# A minibinder against a tryptophan-rich loop of a WYL domain-containing protein

A tryptophan, paired with a second one in a loop between two strands, was the landmark of this site. The target was a WYL domain-containing protein from Caudoviricetes, the tailed phages, and the binder was a helical miniprotein of 93 residues. All structures and binding effects described here were computed predictions, not measurements.

Target sequence: MSKPAQYRVYAYTKRVAAQRPYIDTEIVHMQDLQVRRWWGWQTIDEEVVPTHVKISLGAFGDTGGWVSKFTKLGTFGRDGVFTLHPHVEAKLS

Starting binder: SKYAKYANLLNNIMHESYAFMEKNGIDDADDPKFVREVRELLRRNSREQVEAIVFQLERVDMFPKVKKMMAKILEVAEEVLAEMEAEEAAAAQ

Folding the sequences together gives this model.
Amino acid sequence: MSKPAQYRVYAYTKRVAAQRPYIDTEIVHMQDLQVRRWWGWQTIDEEVVPTHVKISLGAFGDTGGWVSKFTKLGTFGRDGVFTLHPHVEAKLS
Amino acid sequence: SKYAKYANLLNNIMHESYAFMEKNGIDDADDPKFVREVRELLRRNSREQVEAIVFQLERVDMFPKVKKMMAKILEVAEEVLAEMEAEEAAAAQ
């Protein structure tokens, strides 16, 4: 039986083309569900995080009622560690 | 996301690509033998599968030792995807 895969949620920002006139770019807050590979971390899903949401040590602080779509897939842990529900992990293999 | 179900596909492509380089003593990802092998691996897949590979490679947090190899795989995958899209457009006419 192979070792269970290691997952994390990785938060970052990126600059994208603005959707408003006269503004070149805007900052988008992202988080990715990633799986550990021998060659690095592979993103298997991504999500835009609203700018009002506070994230500390890989966990959400004040969310203002916002809920990550990854909550349906598993459980957020410390330092970005993420634990998939077993039935979800089986479907991703 | 619709590409999450292909997470192991990219990992398999990475394993096969790396193994090919080792088996053939290739240390440069620009080597035509490597490029040809990667194209062959990718062409065995559907357009949606190659789309997933591109999506995931664009979002990789990779180790430095595989960075050049992965960049080349992404470049080739983008070319193959464009070819597949053109083939489908031509067939639809």
């Amino acid at each position: 039986m192979s070792k269970p895969a290691q997952y994390r949620v990785y938060a970052y920002t990126k600059r994208v083309a603005a959707q408003r006139p006269y503004i070149d770019t805007e900052i988008v807050h992202m988080q990715d569900l990633q799986v550990r590979r021998w060659w690095g971390w592979q993103t298997i899903d991504e999500e835009v995080v609203p700018t009002h949401v506070k994230i500390s040590l890989g966990a959400f602080g004040d969310t203002g009622g916002w809920v990550s779509k990854f909550t349906k897939l598993g459980t957020f842990g410390r330092d970005g560690v993420f634990t998939l529900h077993p039935h979800v992990e089986a479907k991703l293999s | 996301s619709k590409y999450a179900k292909y997470a192991n596909l990219l990992n398999n492509i990475m394993h096969e690509s790396y193994a090919f380089m080792e088996k053939n003593g290739i240390d440069d990802a620009d080597d035509p033998k490597f490029v040809r092998e990667v194209r062959e691996l990718l062409r065995r897949n559907s357009r949606e599968q190659v789309e997933a590979i591109v999506f995931q490679l664009e979002r990789v947090d990779m180790f430095p030792k595989v960075k050049k190899m992965m960049a080349k795989i992404l470049e080739v995958a983008e070319e193959v995807l464009a070819e597949m899209e053109a083939e489908e457009a031509a067939a639809a006419q």

In the starting model, the target's Trp39 lay among the binder's Leu10, Met14, Val60, Phe63, Val66 and Met70, with the target's Trp38 next door. The binder's first and third helices also reached the target strand running through Gln42, Thr43, Ile44, Asp45 and Glu46. Every edit below was made in the binder, on the best design so far, and was judged against that design.

## The strand from Gln42 to Glu46

The first design carried A7D/M62T. Ala7 had rested on the target's Ile44, its backbone hydrogen-bonded to Arg37 and Gln42, while Met62 only grazed Trp39 and Gly40. The design was predicted to bind more weakly and was dropped. It had no reliable modelled placement. A charge pressed against Ile44 may have been costly, though the two edits were not separated.

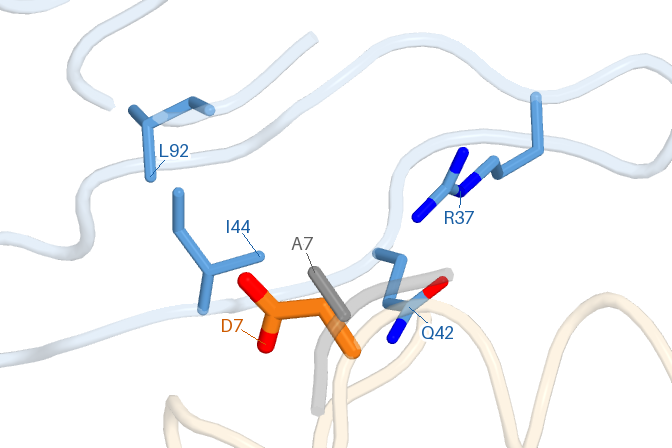
A7D, with the old side chain in gray, the new one in orange, and the target's Arg37, Gln42, Ile44 and Leu92 in blue. Here and below, any dashes link polar atoms that lie close in one sampled model; the description keeps to bonds found in a majority of the models.

F55S removed a ring in the third helix that had leaned on the target's Glu46. Predicted binding was about the same, and the starting design was retained. Ser55 had no lasting partner, which suggested that a ring against this acidic residue had contributed little.

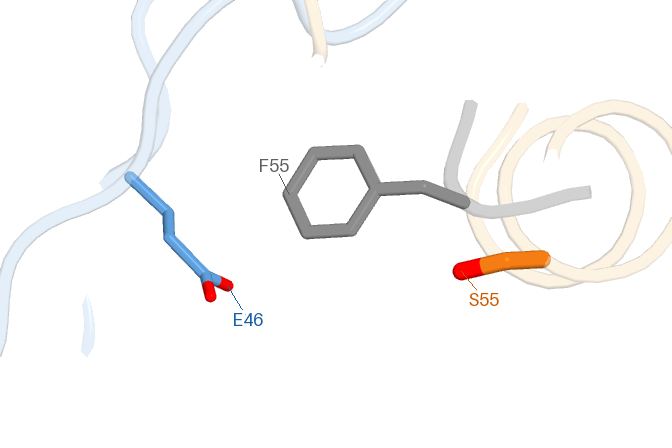
F55S beside the target's Glu46.

## The patch around Ile44 and the target's C-terminus

A4I enlarged a residue in the binder's N-terminal loop that had only brushed the target's Ile44 and Leu92. This design was predicted to bind more tightly and became the best design so far. Ile4 settled against Ile44 and Leu73, and the binder's Lys5 and Asn8 gained backbone hydrogen bonds to the target's last residue, Ser93. The branched side chain probably covered a hydrophobic patch that alanine was too short to reach.

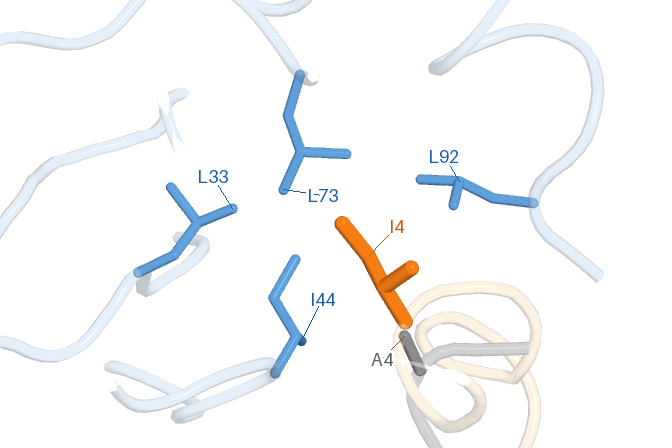
A4I among the target's Leu33, Ile44, Leu73 and Leu92.

Next came L9Y/Q56V. The backbone of Leu9 had bonded to the target's Ser93, and Gln56 had hydrogen-bonded to Gln42 while touching Ile44. The result was expected to be a much weaker binder and was set aside. No dependable complex emerged. Valine could not have supplied glutamine's side-chain hydrogen bond, but the bulkier residue at position 9 may also have mattered.

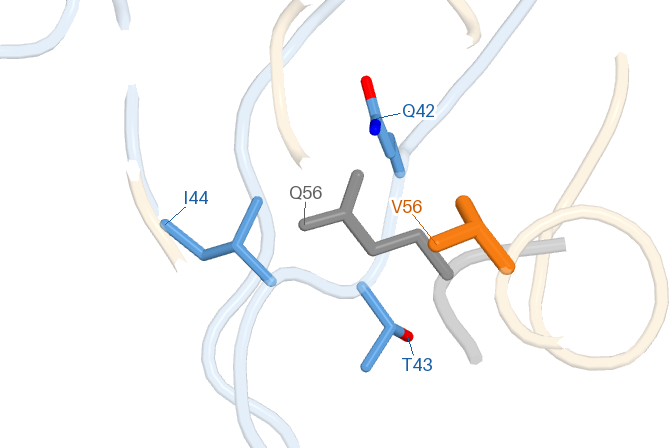
Q56V near the target's Gln42, Thr43 and Ile44.

Y18E put an acid in place of a tyrosine lying against the target's Trp38. Predicted binding was essentially unchanged, and the edit was not kept. Glu18 still touched the tryptophan, so this contact apparently did not require an aromatic ring.

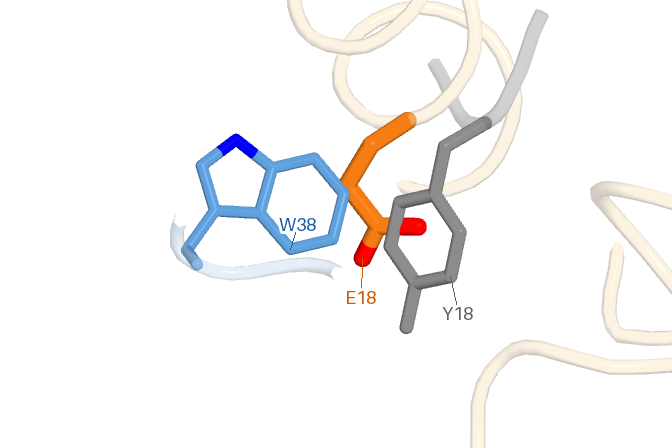
Y18E next to the target's Trp38.

I4L/K5R changed both Ile4, which sat on the target's Ile44 and Leu73, and Lys5, which bonded through the backbone to Ser93. The pair was predicted to bind more weakly and was discarded. Leu4 traded Leu73 for Leu92, and Arg5 only skimmed Lys91 and Ser93. Side-chain shape may have mattered as well as hydrophobicity, although either edit could have loosened this end of the binder.

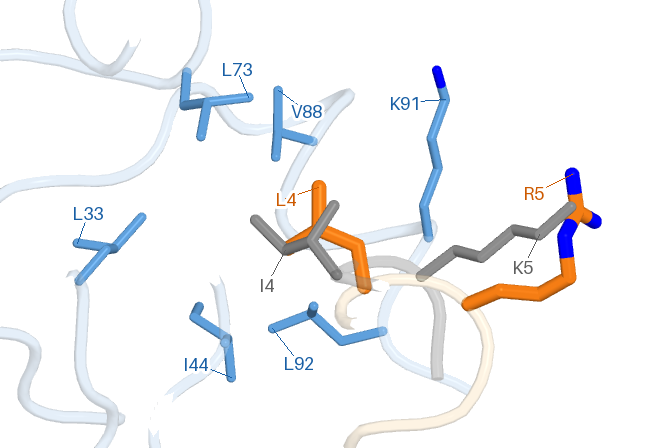
I4L/K5R with the target's Leu33, Ile44, Leu73, Val88, Lys91 and Leu92.

## Around Trp39 and the neighbouring strand

In Y3A/L10F, the outgoing Tyr3 had made only glancing contact with the target's Ile44, whereas Leu10 had fitted against Trp39 and Gln42. Binding was predicted to be much weaker, and neither edit was carried forward. The binder's position could not be modelled with confidence. A rigid phenyl ring may have crowded Trp39, though the loss of Tyr3 could not be excluded as a cause.

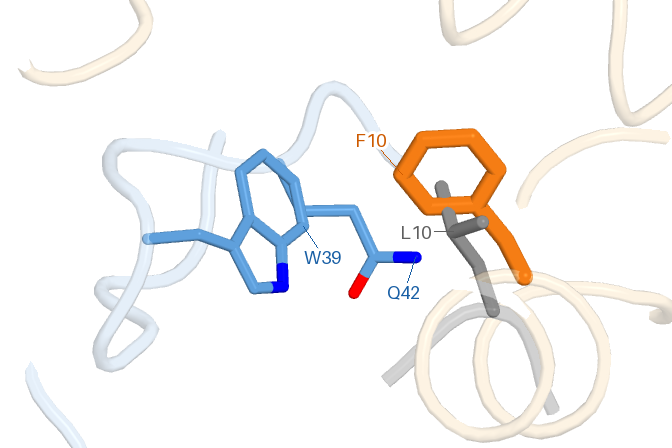
L10F beside the target's Trp39 and Gln42.

S17A/E37R/V60T changed three binder residues, none of which held a persistent target contact in the best design so far. The design was expected to be a stronger binder, and all three edits were carried forward. The binder's Ala17 and Arg37 stayed out of the interface, but Thr60 met the target's Gln42 and hydrogen-bonded to the backbone of Thr43. The binder's Gln56 also gained a bond to the backbone of Ile44, and Ile4 reached Asp45. Threonine keeps valine's shape while adding a hydroxyl suited to an exposed strand edge. That was the most visible explanation, although V60T was never tried alone.

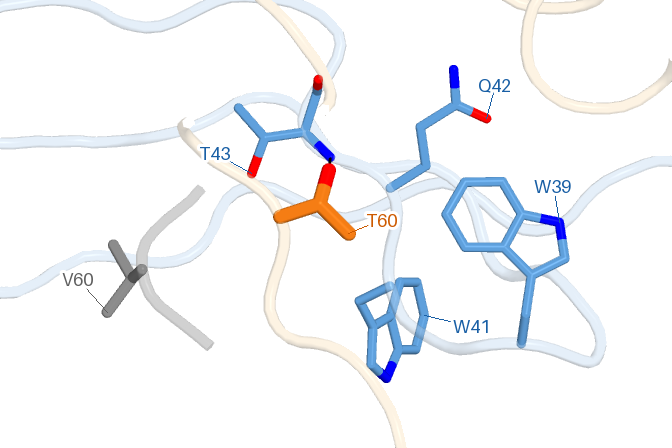
V60T, with the old binder laid onto the new pose, near the target's Trp39, Trp41, Gln42 and Thr43.

I4E/M62W replaced Ile4, now against the target's Ile44, Asp45 and Leu73, and Met62, which lay at the fringe of Trp39. The combination was predicted to bind far more weakly and was rejected. Glu4 gave up those partners for Leu92, and Trp62 hardly engaged Trp39 or Gly40. An acid likely suited neither the hydrophobic patch nor the nearby Asp45, though the share of M62W was unknown.

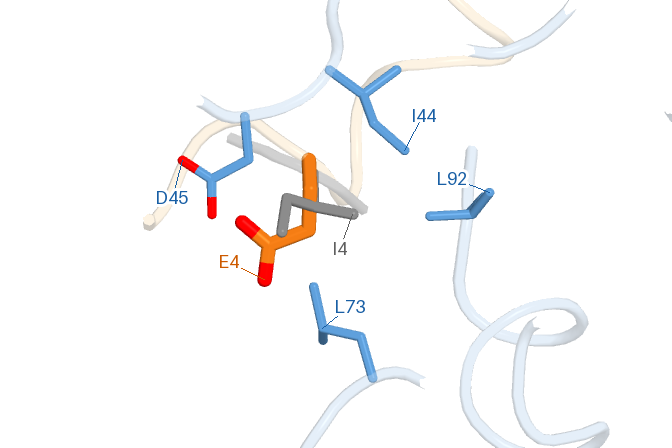
I4E with the target's Ile44, Asp45, Leu73 and Leu92.

D61E/M62P altered the loop after the third helix, where Asp61 had lightly touched the target's Gly40 and Trp41, and Met62 had grazed Trp39. The design was predicted to bind more tightly and took over as the best design so far, with both edits. Glu61 and Pro62 remained marginal to the interface, so the contacts did not explain the gain. Proline might have stiffened the loop in a useful shape, but this was conjecture.

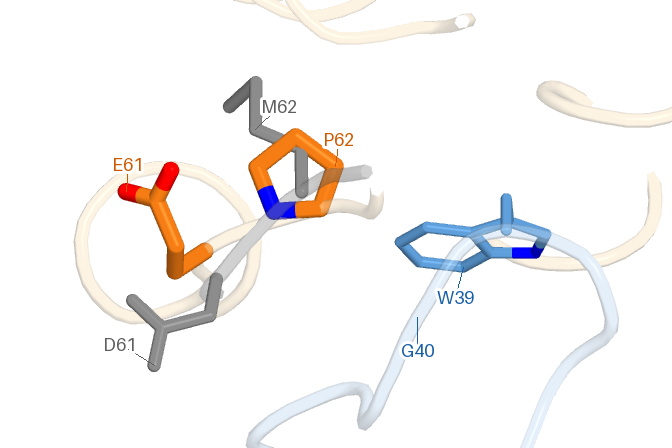
D61E/M62P near the target's Trp39 and Gly40.

N8D/T60N changed two polar residues. Asn8 had hydrogen-bonded to the target's Arg37 and Ser93, and Thr60 had touched Gln42 and bonded to the backbone of Thr43. A much weaker binder was expected, and the design was dropped. Asp8 formed a salt bridge with Arg37, but its backbone bond moved to Leu92, while Asn60 left the strand for Trp39. The new charge pair seemingly could not offset the disturbed hydrogen bonds, whichever edit mattered more.

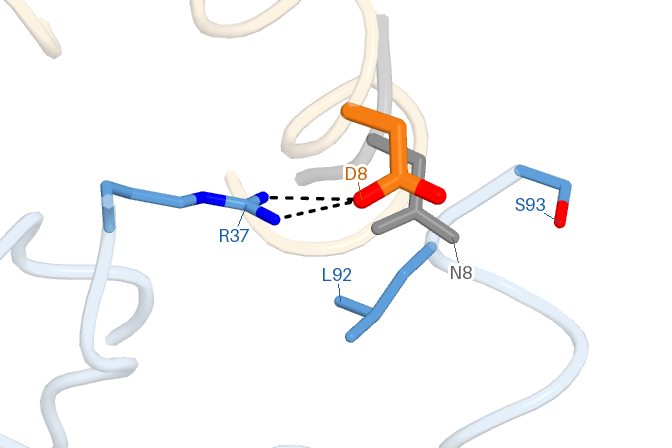
N8D among the target's Arg37, Leu92 and Ser93.

F63I removed a ring that spanned the target's Arg36, Trp38, Trp39 and Gly40, from a residue whose backbone bonded to that of Trp39. The prediction showed about the same binding, so Phe63 stayed. Ile63 touched only Trp39 but preserved the backbone bond, suggesting that these counted for more than the ring's wider reach.

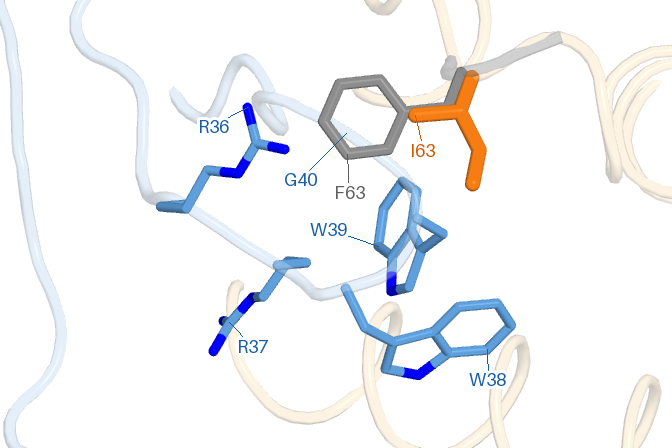
F63I along the target's Arg36, Arg37, Trp38, Trp39 and Gly40.

## The first helix against Arg37

A7S added a hydroxyl to Ala7, which still touched the target's Ile44 and bonded through its backbone to Arg37 and Gln42. Binding was expected to be about equally strong, and alanine was retained. Ser7 reproduced all these contacts, so a small, uncharged polar group appeared to fit.

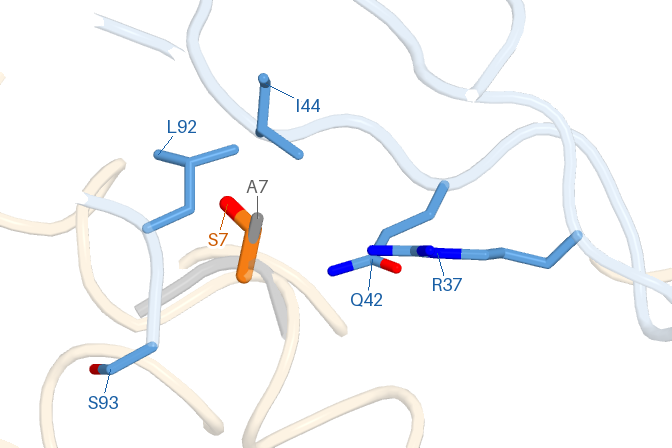
A7S with the target's Arg37, Gln42, Ile44, Leu92 and Ser93.

A7V/N8W/Y18F edited the same alanine, along with Asn8, a hydrogen-bond partner of the target's Arg37 and Ser93, and Tyr18, which lay on Trp38. The design was predicted to bind much more weakly and was not pursued. Val7 and Trp8 both lost their hydrogen bonds to Arg37 and both met Leu92, while Phe18 stayed on Trp38. Since position 18 had tolerated even glutamate, added bulk at positions 7 and 8 was the likelier cause.

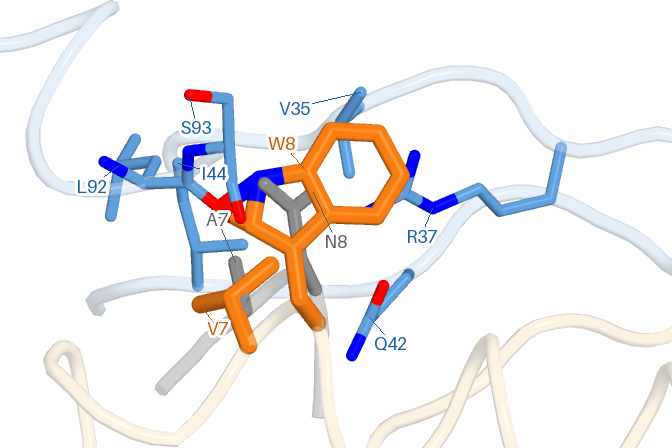
A7V/N8W near the target's Val35, Arg37, Gln42, Ile44, Leu92 and Ser93.

## Thr43, Glu46 and the flanking contacts

Y3L/R59A replaced Tyr3, which had no consistent partner, and Arg59, which lay along the target's Thr43 and Glu46, with a backbone hydrogen bond to the first and a salt bridge to the second. This was expected to be a far weaker binder and was discarded. Ala59 merely touched Thr43. Leu3 reached Ile44 and Asp45, but the binder's Ser1 and Ile4 let go of Asp45. Losing the salt bridge was a plausible cause, as was the rearranged N-terminus.

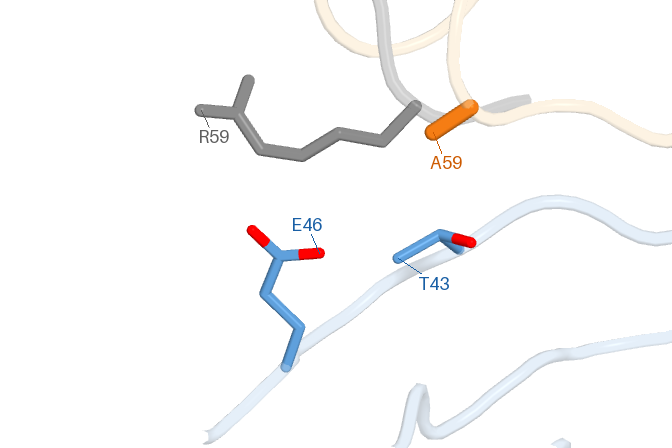
R59A beside the target's Thr43 and Glu46.

Y3T/L9Q/Q56E changed the unengaged Tyr3, Leu9 with its backbone bond to the target's Ser93, and Gln56, which touched Thr43 and bonded to Gln42 and the backbone of Ile44. Much weaker binding was predicted, and the edits were abandoned. Thr3 only brushed Ile44, Gln9 lost Ser93, and Glu56 kept just the bond to Gln42. Glutamate lacks glutamine's hydrogen-bond donor and may have been repelled by the target's Asp45 and Glu46, but its effect was not isolated.

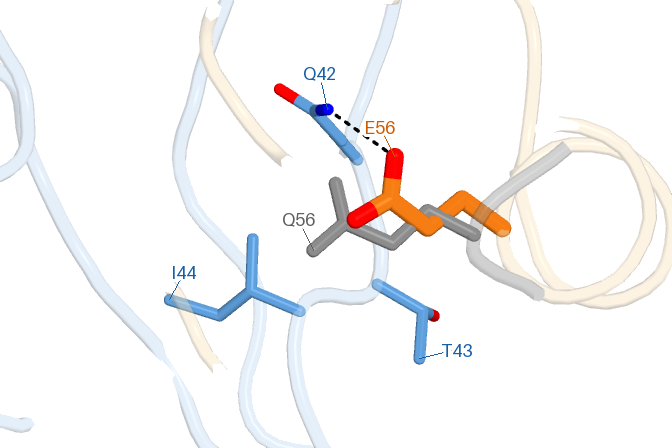
Q56E near the target's Gln42, Thr43 and Ile44.

R59Y/T60N replaced the binder's Arg59, salt-bridged to the target's Glu46, and Thr60, which touched Gln42; both had hydrogen-bonded to Thr43. The design was predicted to bind far more weakly and was set aside. Tyr59 kept only a backbone bond to Thr43, and Asn60 again turned to Trp39. Together the edits probably weakened the hold on the strand.

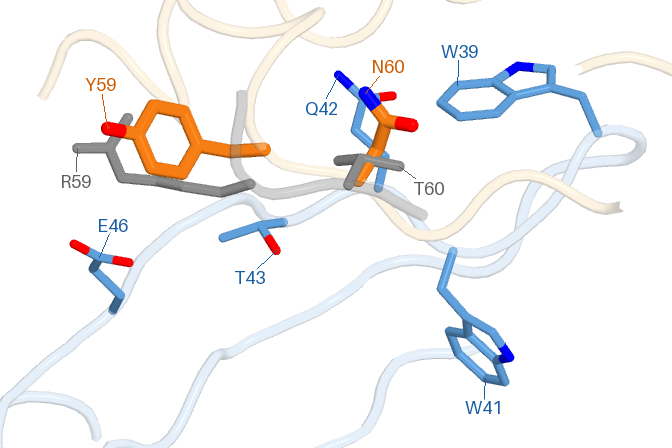
R59Y/T60N with the target's Trp39, Trp41, Gln42, Thr43 and Glu46.

N11F exchanged an asparagine that had touched the target's Arg37 and hydrogen-bonded to Trp39. It was expected to give a weaker binder, and Asn11 was kept. Phe11 lay against Arg37 and Trp38 but could not form that bond. Even beside two tryptophans, a well-placed polar group appeared to be worth more than another ring.

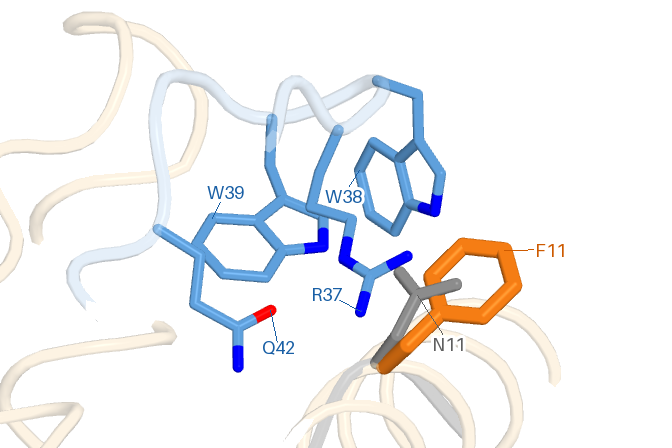
N11F among the target's Arg37, Trp38, Trp39 and Gln42.

I4K/R59K placed lysines where Ile4 had touched the target's Ile44, Asp45 and Leu73, and where Arg59 had engaged Thr43 and Glu46. The design was predicted to bind much more weakly and was rejected. Lys59 retained arginine's contacts, and Lys4 stayed on Ile44 and Leu73 while adding a salt bridge to Asp45, though the binder's Ser1 lost a hydrogen bond there. These contacts did little to explain so large a loss. Partly burying a charge at position 4 was one possibility, and lysine being a poorer match for Glu46 was another.

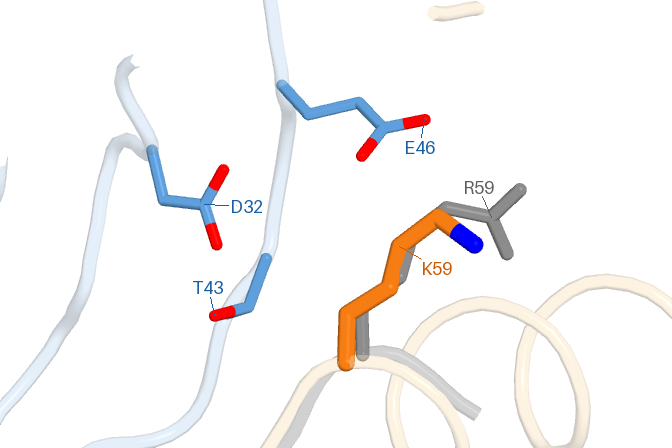
R59K near the target's Asp32, Thr43 and Glu46.

## The whole interface

The best design overall carried A4I/S17A/E37R/V60T/D61E/M62P. It was predicted to bind much more tightly than the starting design, with a confidently modelled interface.

Final binder: SKYIKYANLLNNIMHEAYAFMEKNGIDDADDPKFVRRVRELLRRNSREQVEAIVFQLERTEPFPKVKKMMAKILEVAEEVLAEMEAEEAAAAQ

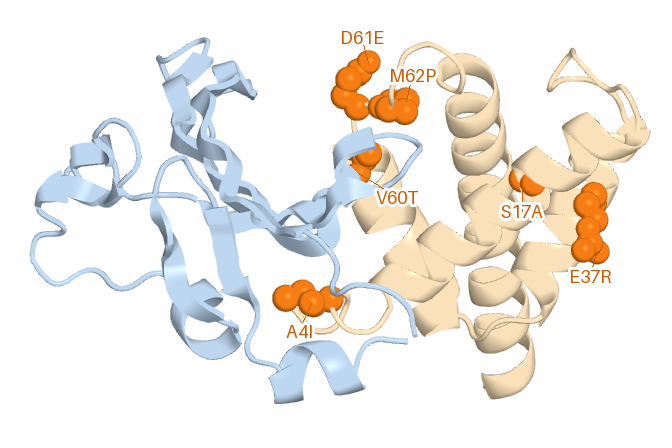
The final complex, with the target in pale blue, the binder in pale orange, and side chains that differ from the start as orange spheres.

The predictions favored a branched hydrophobic residue at binder position 4, covering the target's Ile44 and Leu73. Isoleucine there was the only edit predicted to tighten binding on its own. Nearby, the favored designs had a small, uncharged residue at position 7 and asparagine at position 8, holding the target's Arg37 and Ser93.

Around the target's Trp39, the predictions favored a hydrophobic cradle that included the binder's Leu10 and Phe63, with Asn11 supplying a hydrogen bond. Isoleucine served about as well at position 63, and rings at positions 18 and 55 were dispensable. Glu61 and Pro62 were favored as a pair, for unclear reasons.

Along the target's strand from Gln42 to Glu46, the favored partners were polar: an amide at position 56, arginine at 59 and threonine's hydroxyl at 60. The predictions argued against a ring at position 11 and, from combined edits only, against charge at 4 or 7, extra bulk at 7 to 10, and replacing those three strand partners. New salt bridges appeared in several designs predicted to be much weaker, so they were a poor guide unless the surrounding fit was also preserved.